User: The target is a Bacteroidota protein containing a NifU C-terminal domain, from the NIF system for FeS cluster assembly. Its site is mostly helical, mixing nonpolar and polar side chains.

Target sequence: MSTSEKKELLQRIDLALNDVRPHLKVDGGNVEVVDVTEDNIVKIKWLGACENCNMSVMTMRAGIEQALRSKIPQIQSVEAVNGIELS

Starting minibinder, 93 residues: SSLFESFARDVGDKELMREVRRAMKKIAEKTGGRPIDPNSDEELEALLEIIENDEELRRVARKIAPFFKSRSMFLFMAALLFQEYLEEERARQ

Structure prediction before any mutation:
């Protein structure tokens, strides 16, 4: 994937995340895309107080993945670079 | 793992998840099997009306509502779960 193709895909992903952001913002959080790999794995970063008292970060990641894939079918999966680690 | 699988682990109640799947089937009957666009405020409000106008759907929604901080997130995730439900049903066929 060329540098230009990667930049365009990142822009599409960022625009698609705007469908998720209003719901996250009600809960005090946000999300940004930080990278997409050559295998179409999207790397996201949780922002703010993205707290779900009773729902796991893994379920939130899965929801974002479903939302992105519905708009951009070539996306393989979504991974968070933060907030996914459980002690 | 799928959104349904991850949500089922969070819920930790197999009977409730069977109720959720029956609820999804009922929603599919009411929508003619068309997906609900999680990006459309109008379609999410229509989903809410479907739920509120059916006593069984209201009862299931009350049981799963505590897993969400807001109605906004509840409806968004419900639409995504429904989208996945429809995909699974189509794959069985």
């Amino acid at each position: 994937m060329s540098t230009s193709e990667k930049k365009e895909l990142l822009q599409r992903i960022d625009l698609a995340l705007n469908d998720v952001r209003p719901h996250l913002k009600v809960d005090g959080g946000n999300v940004e895309v930080v990278d997409v790999t050559e295998d179409n794995i999207v790397k996201i970063k949780w922002l703010g107080a993205c707290e779900n008292c009773n729902m796991s970060v893994m379920t939130m990641r899965a929801g974002i993945e479903q939302a992105l894939r519905s708009k951009i079918p070539q996306i393989q999966s979504v991974e968070a670079v933060n907030g996914i680690e459980l002690s | 793992s799928s959104l349904f699988e991850s949500f089922a682990r969070d819920v930790g109640d197999k009977e409730l998840m069977r109720e959720v799947r029956r609820a999804m089937k009922k929603i599919a009957e009411k929508t003619g099997g068309r997906p609900i666009d999680p990006n459309s405020d109008e379609e999410l409000e229509a989903l809410l009306e479907i739920i509120e106008n059916d006593e069984e759907l209201r009862r299931v929604a009350r049981k799963i509502a505590p897993f969400f901080k807001s109605r906004s997130m509840f409806l968004f995730m419900a639409a995504l779960l429904f989208q996945e439900y429809l995909e699974e049903e189509r794959a069985r066929q």

What are your answers based on?

Reply: Every structure and outcome here is computed; none comes from measurement. Each mutant carries replacements in the binder and is compared with the reference, the best design so far.

User: How does binding change with S to N at position 6, N to D at 39, F to M at 68 and L to K at 80?

Reply: Predicted binding erodes sharply. In the reference, binder S6 and N39 hydrogen-bond to target T59 and D19, while F68 and L80 provide packing. The mutant has no reliable pose, though an aspartate facing target D19 could be repelled.

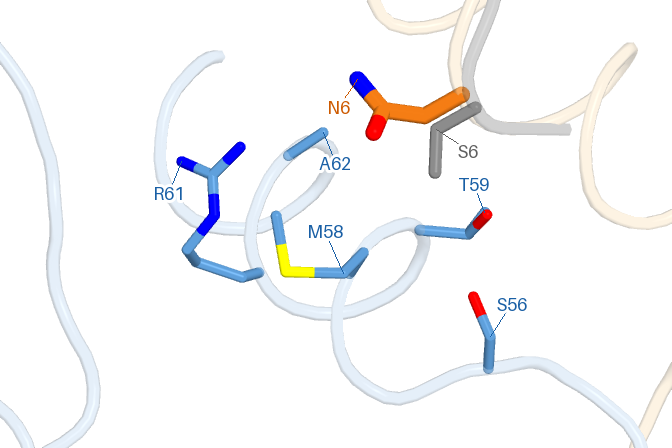
S to N at position 6 near target T59 and A62, with the old side chain gray, the new one orange and target residues blue. These views use one predicted model apiece and draw its polar contacts as dashes; some don't hold up in repeat predictions, and the text doesn't count them.

User: What do F to L at position 7, D to E at 10, K to P at 14 and L to R at 44 do to binding?

Reply: They greatly impair predicted binding, leaving the pose uncertain. Binder D10 originally hydrogen-bonds to target S56 and T59. Glutamate may overreach, or proline may disturb binder helix 2, but neither is tested alone.

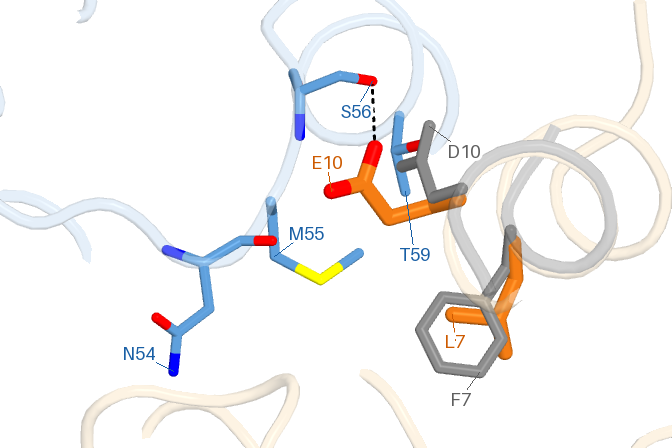
D to E at position 10 and F to L at 7, near target M55, S56 and T59.

User: Is complex formation favoured by F to W at position 7, F to L at 67, S to G at 70 and E to K at 87?

Reply: It is predicted to be strongly disfavoured. The original residues meet target T59, N54, D27 and Q66, respectively. New contacts are unresolved, but glycine lacks serine's hydrogen-bonding hydroxyl and may loosen the binder's loop.

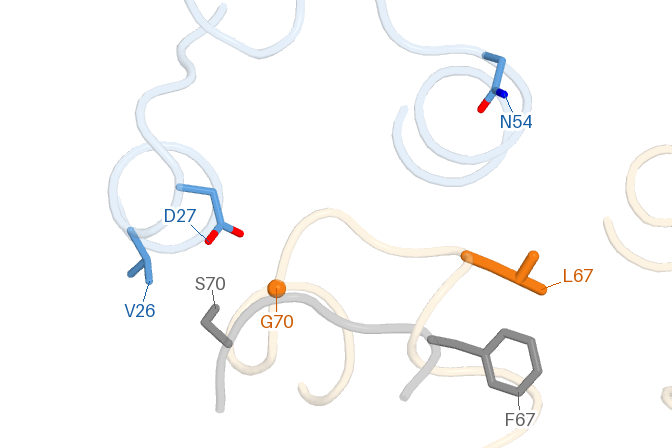
S to G at position 70 and F to L at 67, near target V26, D27 and N54.

User: Characterise the outcome of D to L at position 10, P to H at 66, M to H at 77 and Q to T at 83.

Reply: Severely impaired binding is predicted, with no dependable pose. Leucine cannot reproduce binder D10's side-chain hydrogen bonds, and histidine may be too polar where binder M77 rests against target M55 and G63.

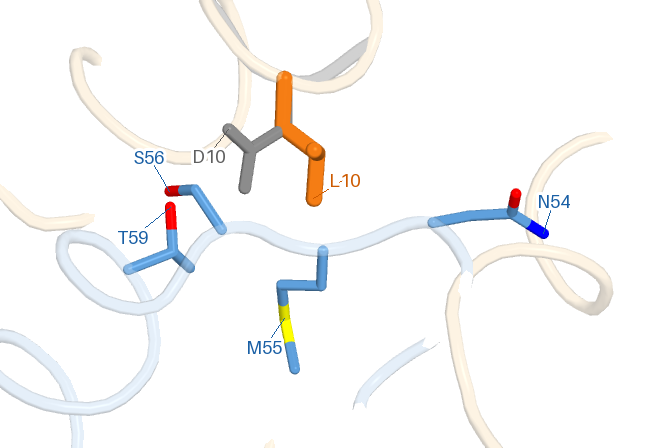
D to L at position 10, overlaid on the reference pose near target S56 and T59.

User: How is binding affected by N to Y at position 39, F to Y at 67, F to V at 76 and E to S at 87?

Reply: Modelled binding falls steeply, and the mutant cannot be placed reliably. Binder F76 lies against target V20 and H23, a surface that valine may be too short to cover. The other replacements could also contribute.

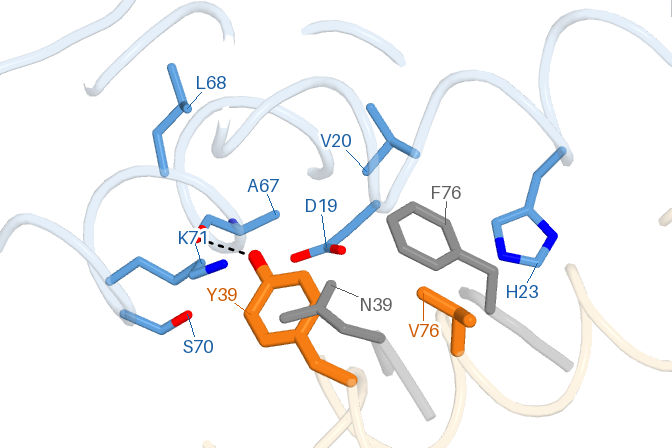
N to Y at position 39 and F to V at 76, near target D19, V20 and H23.

User: What happens to binding with F to H at position 68, F to Y at 76, Q to F at 83 and E to Q at 84?

Reply: It is predicted to weaken. The new arrangement is uncertain, but two packing rings become more polar, and phenylalanine cannot supply binder Q83's hydrogen bond to target Q66.

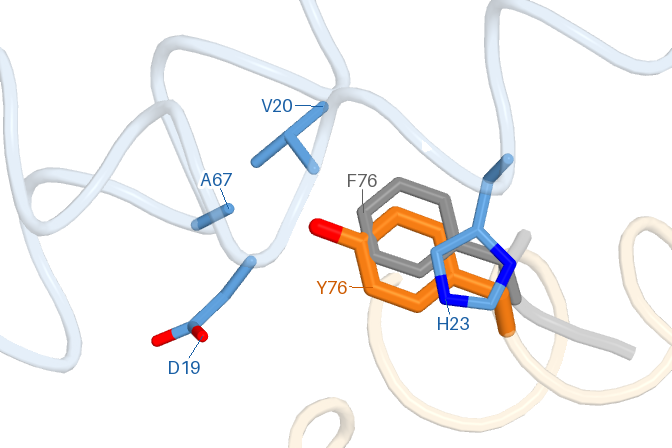
F to Y at position 76, near target V20 and H23.

User: Is the complex favoured or disfavoured by N to R at position 39, M to V at 73, F to D at 76 and M to T at 77?

Reply: Heavily disfavoured in the prediction. Binder M73, F76 and M77 cover a largely nonpolar target patch including V20, L24, M55 and M60. Smaller or charged side chains probably cover it poorly, though no trustworthy pose confirms this.

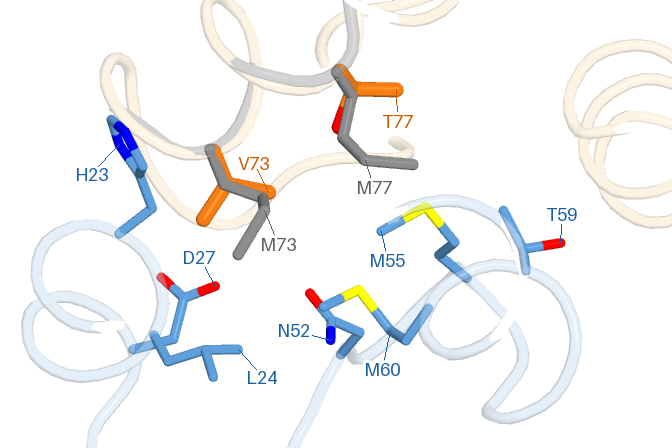
M to V at position 73 and M to T at 77, overlaid on the reference pose near target L24, M55 and M60.

User: Describe the outcome of L to F at position 3, S to G at 6, S to M at 72 and F to Y at 76.

Reply: Much poorer computed binding, with unresolved contacts. Binder S6 and S72 lose the hydroxyls that bond to target T59 and H23, and glycine may also destabilise binder helix 1.

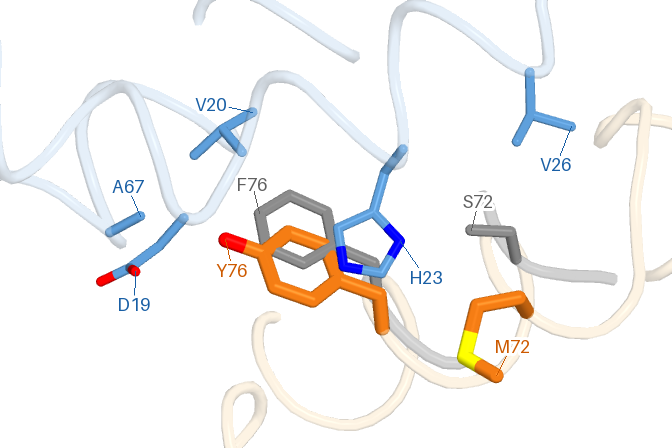
F to Y at position 76 and S to M at 72, near target V20, H23 and V26.

User: How do S to A at position 6 and F to L at 7 change binding?

Reply: They boost predicted binding, and this mutant becomes the reference. Binder A6 gives up serine's side-chain bonds to target T59 but settles against target M58, as do binder R9 and D10. Binder L7 still touches T59 and adds a backbone hydrogen bond to it.

A few contacts disappear elsewhere, yet helix 1 seems to sit better, perhaps helped by alanine's preference for helices. Neither replacement earns sole credit, but L7 also appears in an earlier losing mutant, so a group's failure does not condemn each member.

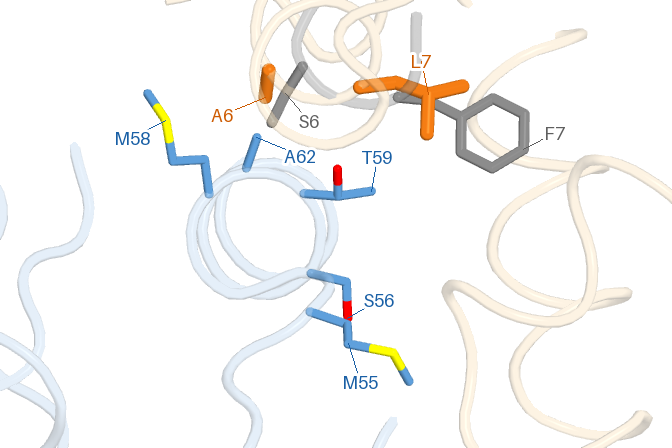
S to A at position 6 and F to L at 7, near target M58 and T59.

User: What do S to A at position 2 and D to F at 10 do to binding?

Reply: They badly impair modelled binding, and no clear pose emerges. Binder S2 only grazes the target, whereas D10 bonds to the backbone of target M58 and T59. Trading that small carboxylate for a bulky ring is the likelier cause.

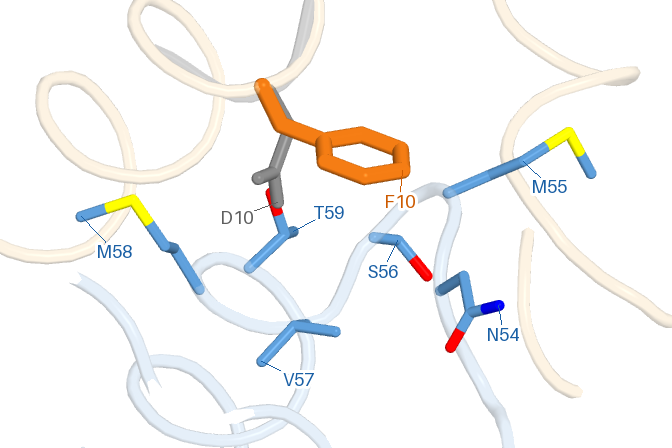
D to F at position 10, overlaid on the reference pose near target S56, M58 and T59.

User: Does L to N at position 80 favour complex formation?

Reply: It is predicted to disfavour it strongly. Leucine rests on target G63 and Q66; asparagine leaves G63 and bonds to the backbone of target A67. Binder A6 and R9 also lose contact with target M58. The new hydrogen bond apparently cannot repay the lost nonpolar packing.

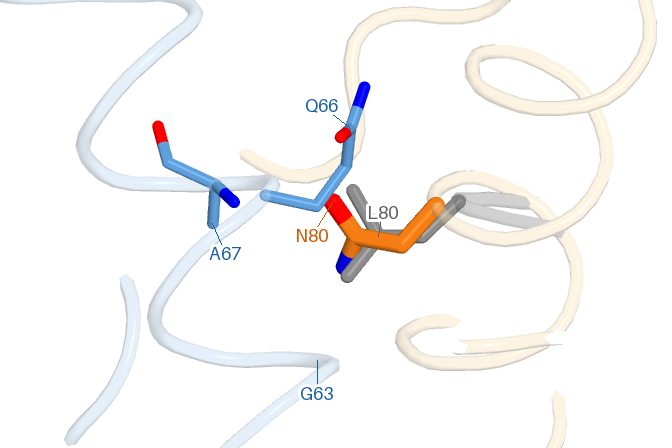
L to N at position 80, near target G63, Q66 and A67.

User: Characterise the outcome of L to R at position 44.

Reply: Improved predicted binding, making this the reference. Leucine hardly reaches target H23, while the longer arginine lies against it. That plausibly outweighs the loss of binder K69's hydrogen bond to the backbone of target A49.

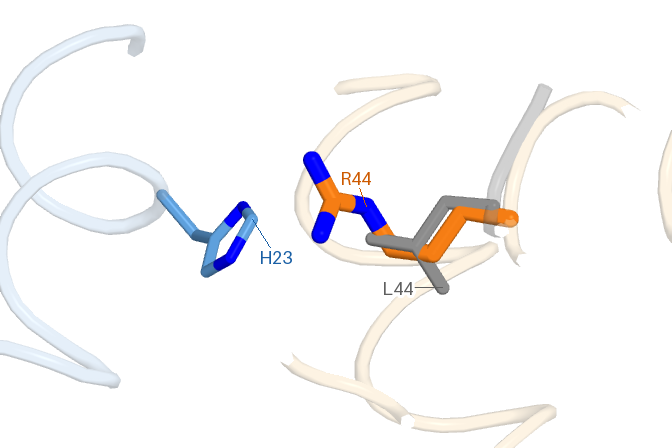
L to R at position 44, beside target H23.

User: How does binding respond to A to V at position 6, R to T at 9, M to A at 77 and E to M at 84?

Reply: Computed binding drops sharply, without a settled pose. Valine and threonine branch close to the backbone and may strain the binder helix facing target M58. Alanine probably leaves a gap where binder M77 meets target M60 and G63.

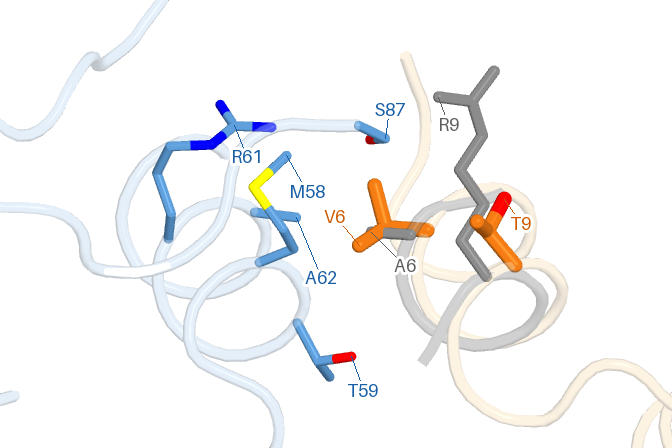
A to V at position 6 and R to T at 9, near target M58 and T59.

User: What is the effect of R to N at position 9 and N to Y at 39?

Reply: They greatly weaken predicted binding. Binder R9's packing against target M58 and binder N39's hydrogen bond to target D19 are both at risk, but the mutant's contacts are too uncertain to say which matters.

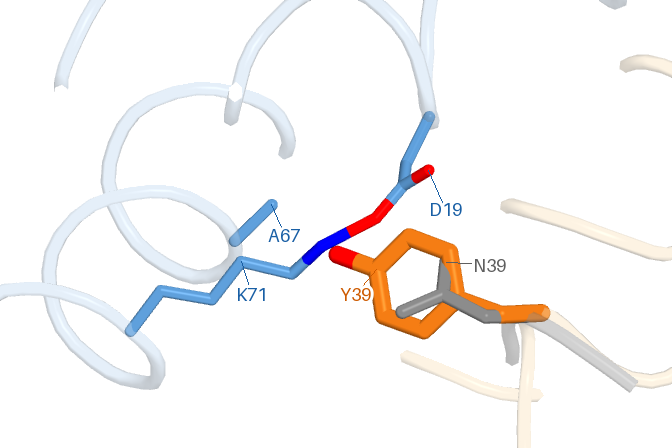
N to Y at position 39, near target D19, A67 and K71.

User: Is complex formation favoured by D to S at position 13, R to E at 71, L to I at 86 and E to R at 87?

Reply: Favoured, according to the prediction, and all four enter the reference. None of the old residues holds a steady target contact, and binder R87 merely brushes target Q66. The contacts do not explain the gain.

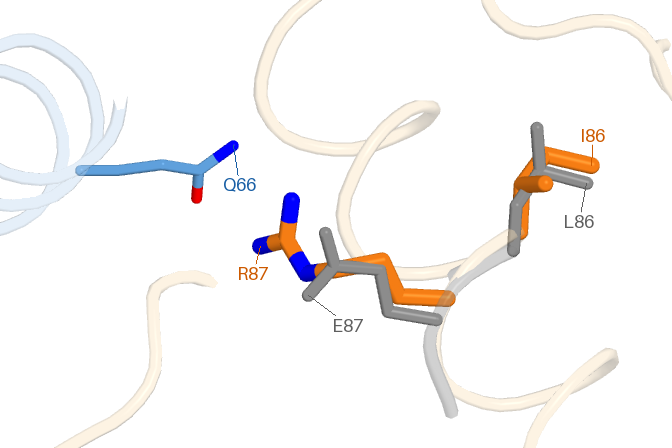
E to R at position 87 and L to I at 86, with target Q66.

User: Describe the outcome of F to W at position 67.

Reply: Greatly impaired binding is predicted. Both residues touch target M55 and bond through their backbone to target S56. However, despite some new packing elsewhere, binder A6 loses target M58, and binder D10 loses contacts with S56 and M58. The larger ring may push helix 1 out of place.

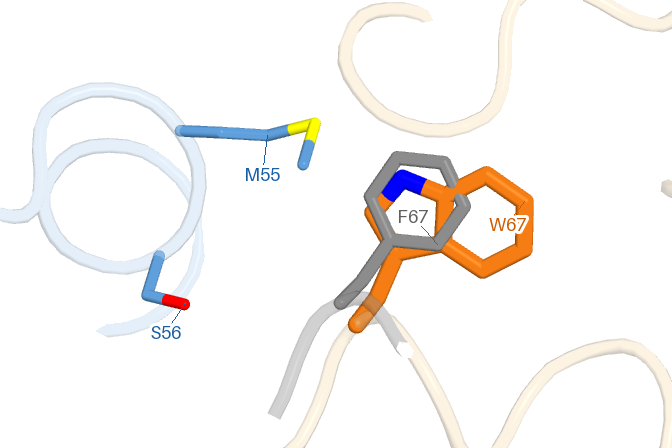
F to W at position 67, near target M55 and S56.

User: How do K to R at position 25 and L to M at 81 change binding?

Reply: They erode predicted binding. Neither position steadily touches the target before or after, and binder L3 even gains contact with target G63, so the interface offers no clear reason.

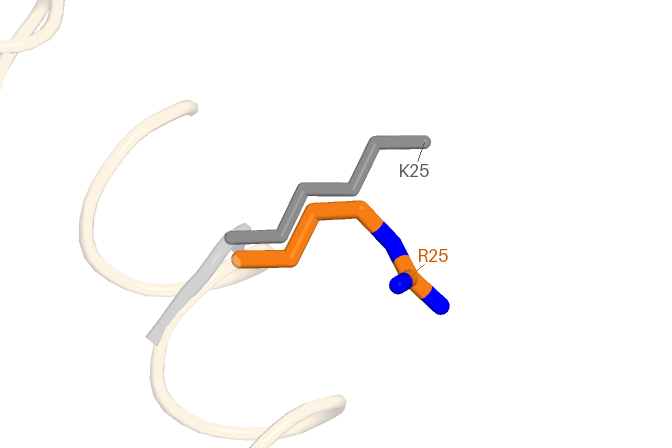
K to R at position 25, with no target residue close enough to draw.

User: What do R to M at position 21, A to L at 46, P to K at 66 and E to M at 88 do to binding?

Reply: They enhance modelled binding and are carried into the reference. Binder position 66 only skims target M55 either way, and the others make no steady contact. Binder L3 and M73 each lose some packing, leaving the improvement unexplained.

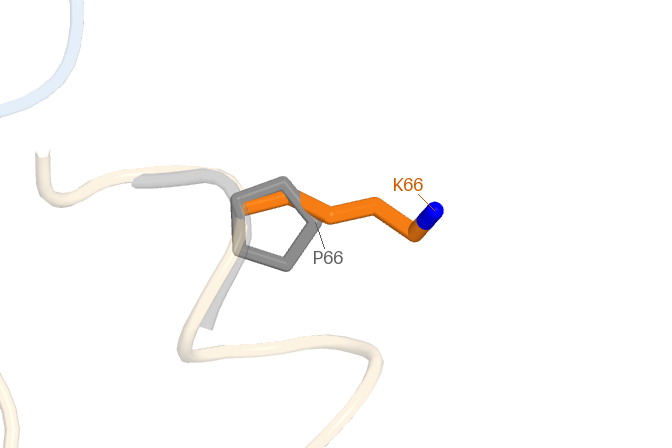
P to K at position 66, with no target residue close enough to draw.

User: Is the complex favoured by K to Y at position 69, M to Y at 77, L to Y at 80 and Q to Y at 83?

Reply: It is predicted to be strongly disfavoured. Binder K69 reaches target D27, A49 and C53, while the other three line target M60, G63 and Q66. Four bulky rings may crowd these surfaces, although the mutant's pose is undetermined.

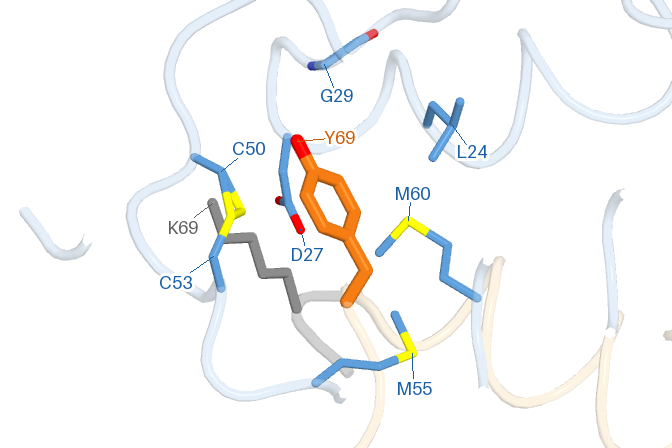
K to Y at position 69, near target D27, C50 and C53.

User: Which design is best overall?

Reply: The design combining A6, L7, S13, M21, R44, L46, K66, E71, I86, R87 and M88 is predicted to bind far better than the start, with a confidently modelled interface.

Its sequence: SSLFEALARDVGSKELMREVMRAMKKIAEKTGGRPIDPNSDEERELLLEIIENDEELRRVARKIAKFFKSESMFLFMAALLFQEYIRMERARQ

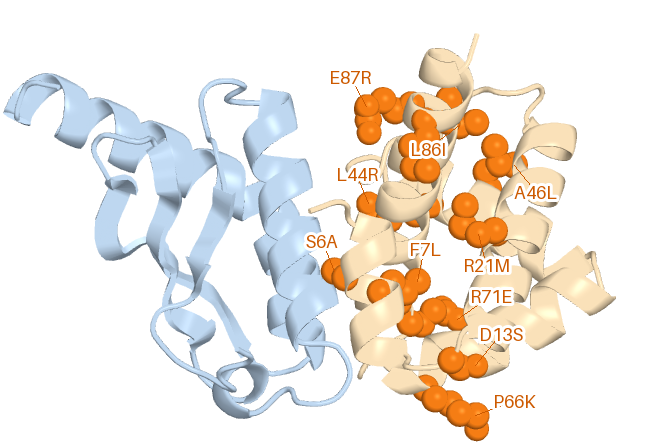
The final complex, with the target pale blue, the binder pale orange and side chains that differ from the start as orange spheres.

User: What does this target want from a binder?

Reply: Against target M55 to T59, the predictions favour binder A6 paired with L7, R9 for packing, and a short, hydrogen-bonding aspartate at 10. Nearby, they prefer phenylalanine to tryptophan at 67.

They also favour a nonpolar face on binder helix 5, with M73, F76, M77 and L80 covering target V20, L24, M60 and G63. Around it, binder R44 and S72 meet target H23, N39 meets target D19, K69 and S70 meet target D27, and Q83 meets target Q66.

The predictions argue against asparagine at 80, losing the aspartate at 10, and shrinking, crowding or adding polarity to the nonpolar face. Only positions 44, 67 and 80 are tested singly, so the other preferences are less certain.